# Interface swaps in an antibody Fv against ferrous iron transport protein A

Target, ferrous iron transport protein A from Bacillota (possibly a single domain): MIPEEITMKSCIKRYATLDRDIHNGDGEGMGAGCRVQIISANNRGMTIQTEKCPCCHQFATISNVKRRDLTLIK

Starting antibody Fv: VH: EVQLVQSGAEVKKPGESLKISCKGSGYTVTDYFIGWVRQMPGKGLEWMGVIHLGDSLKRYSPSFQGQVTISADKSISTAYLQWSSLKASDTAMYYCARLDTGKIKGGRVYAFDVWGKGTTVTVSS VL: QSVLTQPPSASGTPGQRVTISCSGSSSSFRYLNIYWYQQLPGTAPKLFIYRNDNRPSGVPDRFSGSKSGTSASLAISGLRSEDEADYYCAALDRAKKLHVFGTGTKVTVL

Modelled complex:
Amino acid sequence: MIPEEITMKSCIKRYATLDRDIHNGDGEGMGAGCRVQIISANNRGMTIQTEKCPCCHQFATISNVKRRDLTLIK
Amino acid sequence: EVQLVQSGAEVKKPGESLKISCKGSGYTVTDYFIGWVRQMPGKGLEWMGVIHLGDSLKRYSPSFQGQVTISADKSISTAYLQWSSLKASDTAMYYCARLDTGKIKGGRVYAFDVWGKGTTVTVSS
Amino acid sequence: QSVLTQPPSASGTPGQRVTISCSGSSSSFRYLNIYWYQQLPGTAPKLFIYRNDNRPSGVPDRFSGSKSGTSASLAISGLRSEDEADYYCAALDRAKKLHVFGTGTKVTVL
Repeated sequence: MIPEEITMKSCIKRYATLDRDIHNGDGEGMGAGCRVQIISANNRGMTIQTEKCPCCHQFATISNVKRRDLTLIK
Repeated sequence: EVQLVQSGAEVKKPGESLKISCKGSGYTVTDYFIGWVRQMPGKGLEWMGVIHLGDSLKRYSPSFQGQVTISADKSISTAYLQWSSLKASDTAMYYCARLDTGKIKGGRVYAFDVWGKGTTVTVSS
Repeated sequence: QSVLTQPPSASGTPGQRVTISCSGSSSSFRYLNIYWYQQLPGTAPKLFIYRNDNRPSGVPDRFSGSKSGTSASLAISGLRSEDEADYYCAALDRAKKLHVFGTGTKVTVL
């Protein structure tokens, strides 16, 4: 989880690992352990983007991600 | 027509090296992954790994990491599977297959839609 | 999830309906889209069902797929002798970055 002492603004452009599974509404899920980049943040949460997948060549973007869903990577 | 043409059957001895090939034609080969799939005699399908022919981005199955090398030469639209030292347990059929990632209503396909005929590898003393 | 489990065999007489299950051992299964491949004896696999319930052109409509959060199924209605083959479910597990094949089911027409 992202500690409360770290501001959401300071997380933008940083990389993180998903701590739990997250779904979007189009039938594609994103599982715990995915490496993601935080690309924006607002009062509803963070927007994350996956790196290009070595198995499918696709990026994915998910919004409204919470502090509890992410662990920052150095 | 979309085709994957695999190299011919191989009969080898333990300890020998081997490189087998899979050539794609009839489509833009550099837009797609090619996957390698092992099938041991009388057994099921085992995913070994994938490589994207456009940028050589690749992923091995953990079961095969360090056991084989997957590579590509995009100038001749060809993917390779390679062993530095064969074992008798490498005796199997090896398929290559193209991964379709096209968009459809509701999301993307992630399916092996075109398969080569396979390369039989026999490793015996 | 690293394993998709199928029954090792299924059988029926001509004209019957045969159903093949596919399940994963982890909670991530409900997020997977399931694909089905037919492998006739001595041939390469062929894609029969994509994204749970879609048929490619050329696959007979007596083949149908379905999926719930805990399992997926391939159903063959009006079973014919040419349906005698091995059937594999499969998925891309995007979180684990793995393409996974099921353990396989041999369908026998009695």

Binder residues are marked HC (heavy chain) or LC (light chain), and numbering runs sequentially along each chain rather than by an antibody scheme. The site lies mostly in two target loops, an acidic stretch from Asp21 to Gly31 and a cysteine-rich stretch from Glu51 to Phe59. All structures and outcomes here come from computational prediction and assessment of the interface, not from measurement. Each mutant is built on and compared with the incumbent, the best design so far.

## HC R108D

With HC R108D, in CDR-H3, the modelled interaction gets weaker. The arginine lies against target Gln58 and hydrogen-bonds to it, whereas the mutant cannot be placed reliably. Aspartate may be too short to reach, and it brings negative charge near target Glu28. The starting design remains the incumbent.

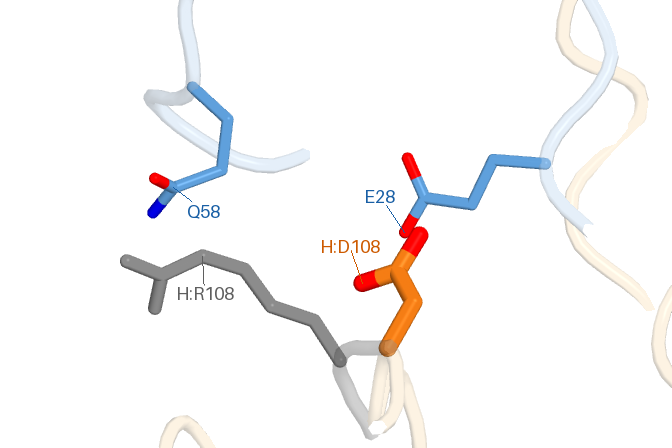
HC R108D is overlaid on the earlier pose beside target Glu28 and Gln58, with the old side chain gray, the new one orange and target residues blue. The close-ups each come from a single predicted structure, whose polar contacts are dashed; the text counts only contacts that most of the models share.

## LC K97N

LC K97N, in CDR-L3, leaves the modelled interaction about the same. Lysine touches target Pro54, and asparagine touches both Pro54 and Cys55. Packing gained elsewhere comes with LC Leu92 losing target Cys56. The charge appears dispensable, but the swap is not kept.

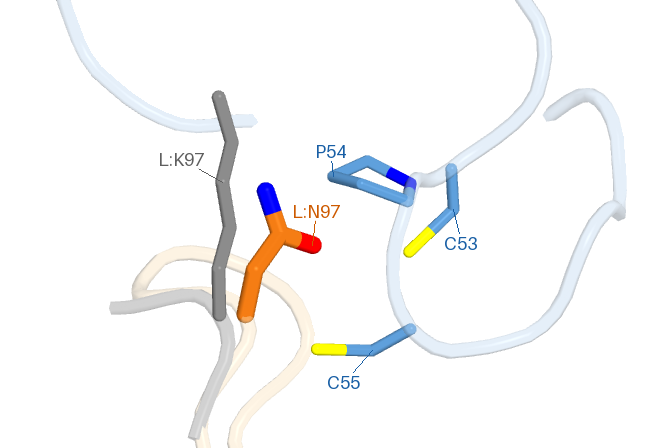
LC K97N is shown with target Cys53, Pro54 and Cys55, the old binder overlaid on the new pose.

## LC Y31N

LC Y31N, in CDR-L1, makes the modelled interaction much weaker and is dropped. Tyrosine rests against target His23, and the mutant has no dependable pose. A small amide probably cannot replace the broad surface that an aromatic ring offers histidine.

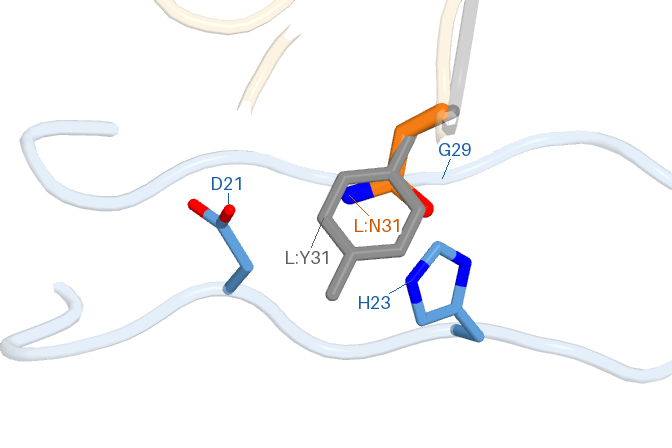
LC Y31N is overlaid on the earlier pose near target Asp21, His23 and Gly29.

## HC Y110D

After HC Y110D, in CDR-H3, the modelled interaction is far weaker. Tyrosine spans both target loops, hydrogen-bonding to Glu28 and packing against Cys56. With aspartate the binding geometry is uncertain, plausibly because the ring is gone and like charges meet. Tyrosine stays.

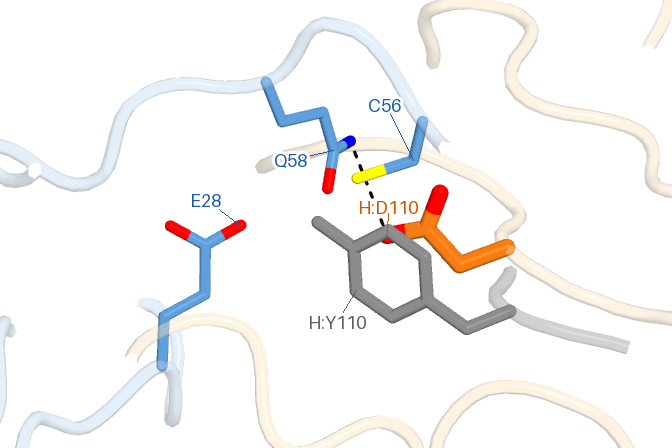
HC Y110D is shown with target Glu28, Cys56 and Gln58.

## HC L99W

The CDR-H3 swap HC L99W weakens the modelled interaction. Leucine only grazes target Cys55 and Cys56, yet enlarging it yields no convincing complex. The indole may be too bulky for the space, and the incumbent stands.

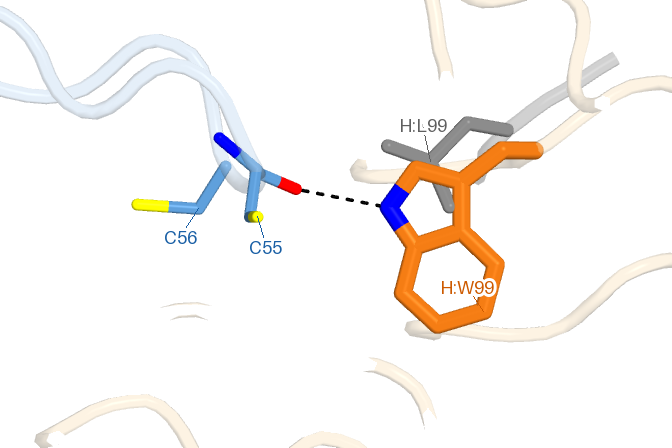
HC L99W is shown beside target Cys55 and Cys56.

## HC G107K

With HC G107K, also in CDR-H3, the modelled interaction gets stronger, and the mutant becomes the incumbent. Glycine brushes target Asp26, while lysine makes no consistent target contact in this model, so direct contacts do not explain the gain. Longer-range attraction to the acidic loop is one possibility.

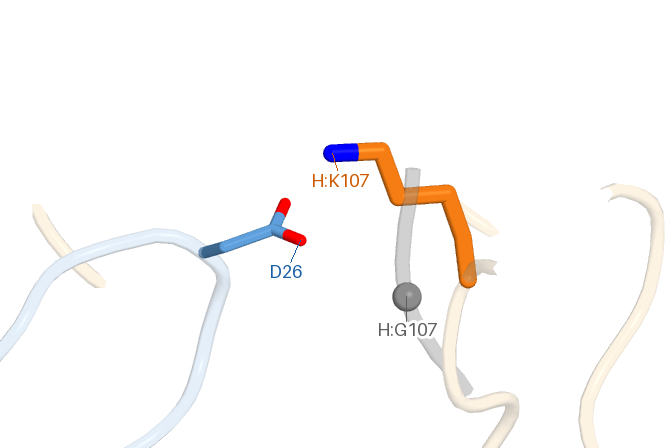
HC G107K is shown near target Asp26, the old binder overlaid on the new pose.

## HC F33T

HC F33T, in CDR-H1, strengthens the modelled interaction and is carried forward. Phenylalanine covers target Pro54 through His57, whereas threonine only skims Cys55 through His57. Meanwhile, HC Val50 gains packing against target Cys55, and HC Asp55 and HC Leu57 against target His57. Removing the ring may let CDR-H2 settle closer to the loop.

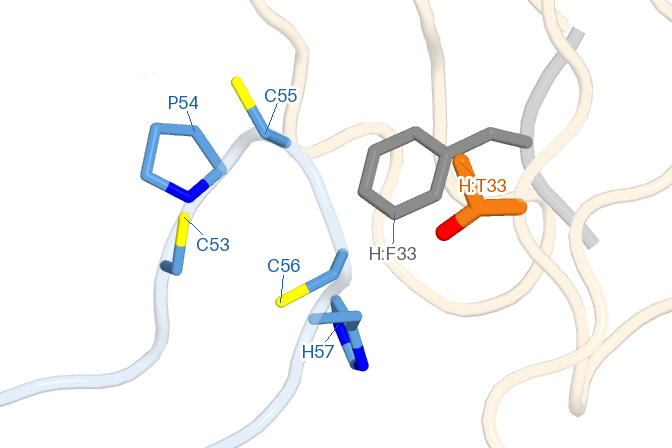
HC F33T is shown with target Cys53 through His57.

## LC K96R

Under LC K96R, in CDR-L3, the modelled interaction is essentially unchanged. Either side chain forms a salt bridge with target Asp21, suggesting that both cations serve, although LC Ala95 loses its contact with that aspartate. Lysine is retained.

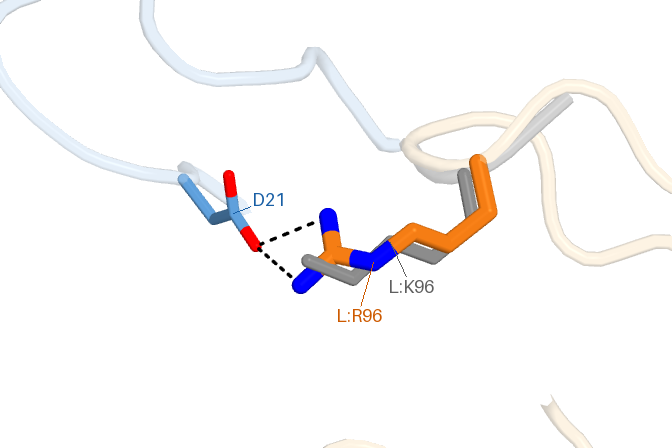
LC K96R is shown beside target Asp21.

## LC N33L and LC R51K

Together, LC N33L in CDR-L1 and LC R51K in CDR-L2 give a stronger modelled interaction, and both enter the incumbent. Asparagine's hydrogen bond to the target Asp26 backbone gives way to leucine packing over Asp26 and Gly27. Arginine's salt bridge to target Asp26 disappears, and lysine finds no stable partner.

Elsewhere, LC Arg94 trades a salt bridge with target Glu28 for a hydrogen bond to Thr50, and some packing against target Cys55 and Cys56 is lost. Leucine may suit the backbone exposed around glycine, but neither swap can be credited alone.

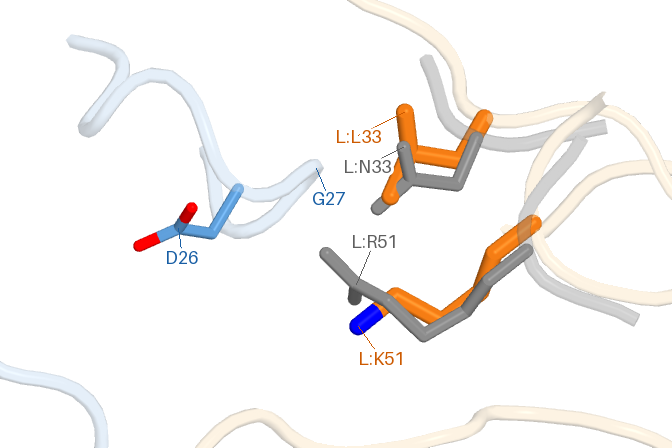
LC N33L and LC R51K are shown with target Asp26 and Gly27.

## HC H52N

HC H52N, in CDR-H2, makes little difference to the modelled interaction and is not adopted. Histidine and asparagine each touch and hydrogen-bond to target His57, so the amide seems able to stand in for the imidazole.

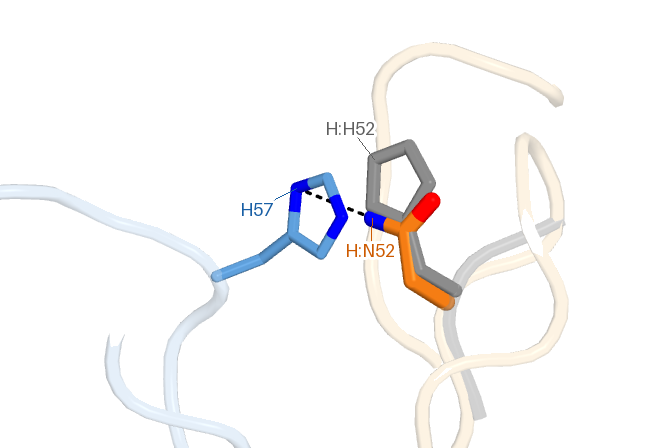
HC H52N is shown beside target His57.

## LC Y31T and LC L33E

Pairing LC Y31T with LC L33E in CDR-L1 greatly weakens the modelled interaction. The incumbent's residues cover target His23, Asp26 and Gly27, while the mutant has no trustworthy placement. Loss of the ring and repulsion between glutamate and target Asp26 could both contribute. Neither swap is kept.

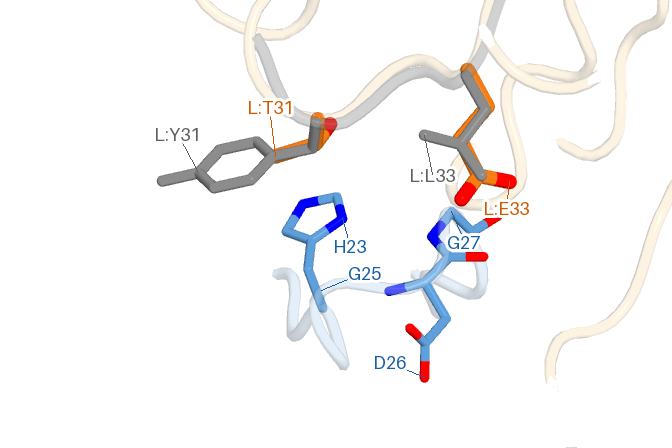
LC Y31T and LC L33E are overlaid on the earlier pose near target His23, Gly25, Asp26 and Gly27.

## LC R94F

With LC R94F, in CDR-L3, the modelled interaction becomes weaker. Phenylalanine preserves packing against target Glu28, Gly29, Cys53 and Cys56 and adds Ala60. It cannot, however, make arginine's hydrogen bonds to target Thr50 and the backbones of Gly29 and Gln58. These polar contacts apparently outweigh the extra packing, and arginine stays.

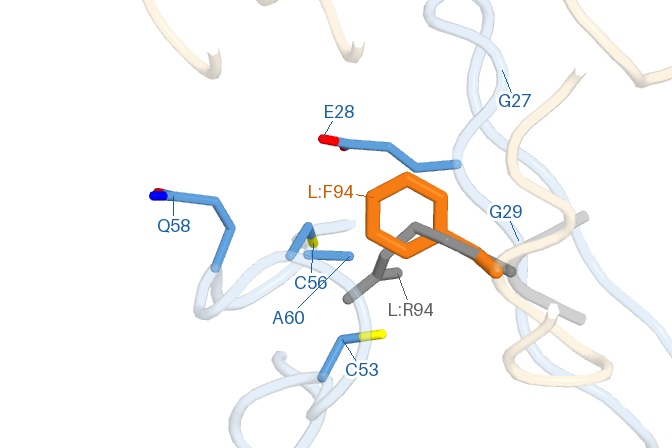
LC R94F is shown among target Glu28, Gly29, Cys53, Cys56, Gln58 and Ala60.

## HC R108Y and LC K51R

Combining HC R108Y with the reversion LC K51R leaves the modelled interaction much weaker, and both are discarded. Tyrosine still touches target Gln58 but lacks the hydrogen bond, while the restored LC Arg51 hydrogen-bonds to the target Asp26 backbone. HC Thr101 also loses target Gln58, and HC Tyr110 loses its hydrogen bond to target Glu28. Disruption of this polar network is a likely cause, though the effects of the swaps are not separated.

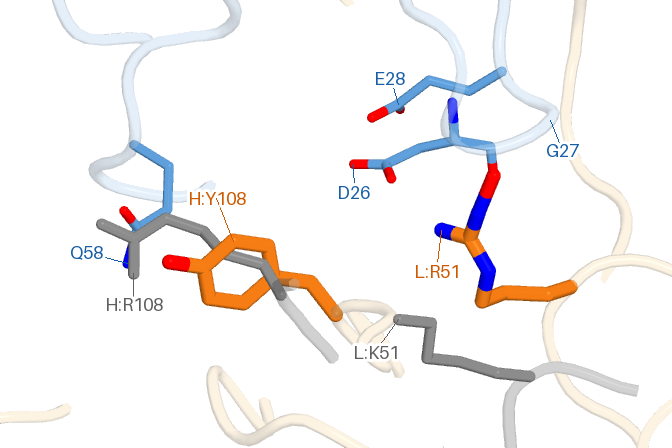
HC R108Y and LC K51R are shown with target Asp26, Gly27, Glu28 and Gln58.

## HC Y110K and LC Y31N

HC Y110K with LC Y31N sharply weakens the modelled interaction, so the incumbent holds. HC Tyr110 engages target Glu28, Cys56 and Gln58, and LC Tyr31 meets target His23. Without them, no reliable pose emerges. LC Y31N was already very damaging alone, so the lysine's share is unknown.

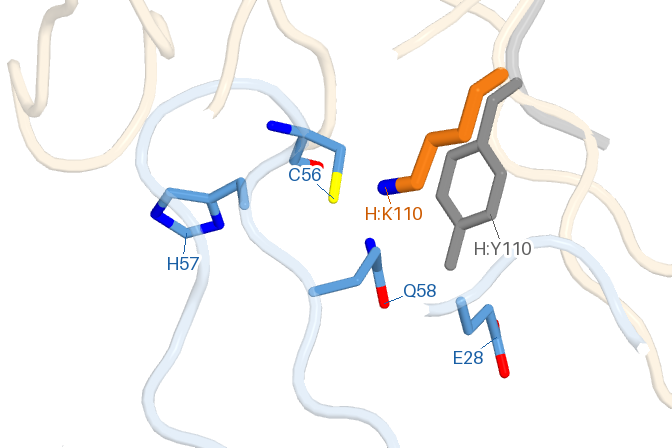
HC Y110K is overlaid on the earlier pose near target Glu28, Cys56, His57 and Gln58.

## HC D55N

Following HC D55N, in CDR-H2, the modelled interaction is far weaker. Aspartate sits against target His57 and hydrogen-bonds to it, but the mutant's position is unresolved. Because asparagine is nearly the same size, the carboxylate's charge or strength as an acceptor probably matters. Aspartate is retained.

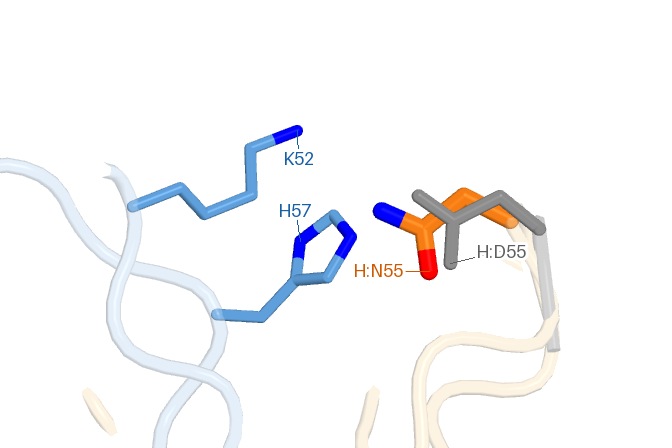
HC D55N is overlaid on the earlier pose beside target Lys52 and His57.

## HC L99N

HC L99N, in CDR-H3, produces a much weaker modelled interaction and is rejected. In the incumbent, leucine packs against target Cys56, whereas asparagine scarcely reaches Cys55. HC Val50 and HC Arg59 lose target Cys55, and HC Thr101 loses its hydrogen bond to target Gln58. New contacts, including a salt bridge from LC Lys97 to target Glu51, do not compensate. Taken with the tryptophan mutant, this suggests a need for moderate hydrophobic bulk.

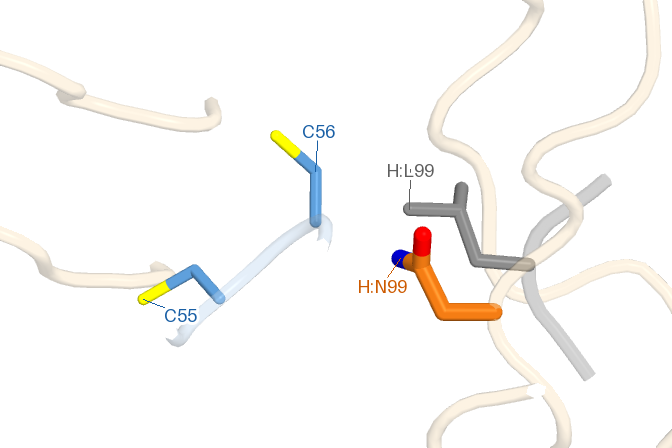
HC L99N is shown beside target Cys55 and Cys56.

## Final design and target preferences

The best design carries HC F33T, HC G107K, LC N33L and LC R51K. Its modelled interaction is far stronger than that of the starting Fv, and its interface is confidently predicted.

Final sequence: VH: EVQLVQSGAEVKKPGESLKISCKGSGYTVTDYTIGWVRQMPGKGLEWMGVIHLGDSLKRYSPSFQGQVTISADKSISTAYLQWSSLKASDTAMYYCARLDTGKIKGKRVYAFDVWGKGTTVTVSS VL: QSVLTQPPSASGTPGQRVTISCSGSSSSFRYLLIYWYQQLPGTAPKLFIYKNDNRPSGVPDRFSGSKSGTSASLAISGLRSEDEADYYCAALDRAKKLHVFGTGTKVTVL

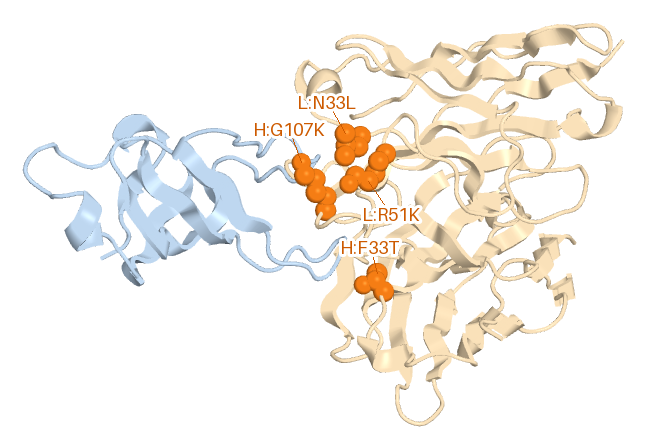
The final complex is shown with the target pale blue, the binder pale orange and side chains that differ from the start as orange spheres.

Along the target's acidic loop, the predictions favor tyrosine at LC 31 against His23 and at HC 110, where it links Glu28 to the cysteine-rich loop. They also favor lysine at HC 107, which forms a salt bridge with target Asp26 in the final model. LC Leu33 is supported only in combination with LC Lys51. Long hydrogen-bond donors suit LC 94 and HC 108, where arginines engage target Thr50, Gln58 and nearby backbone.

Along the cysteine-rich loop, the predictions favor a carboxylate at HC 55 facing target His57, a medium hydrophobic side chain at HC 99 against target Cys56, and the smaller threonine over phenylalanine at HC 33. HC 52 and LC 97 tolerate asparagine, and LC 96 accepts lysine or arginine. The changes to avoid, according to the models, are removing either tyrosine, adding acidic side chains near the acidic loop, trading hydrogen-bonding arginines for aromatic rings, neutralizing HC Asp55, and making HC 99 bulky or polar.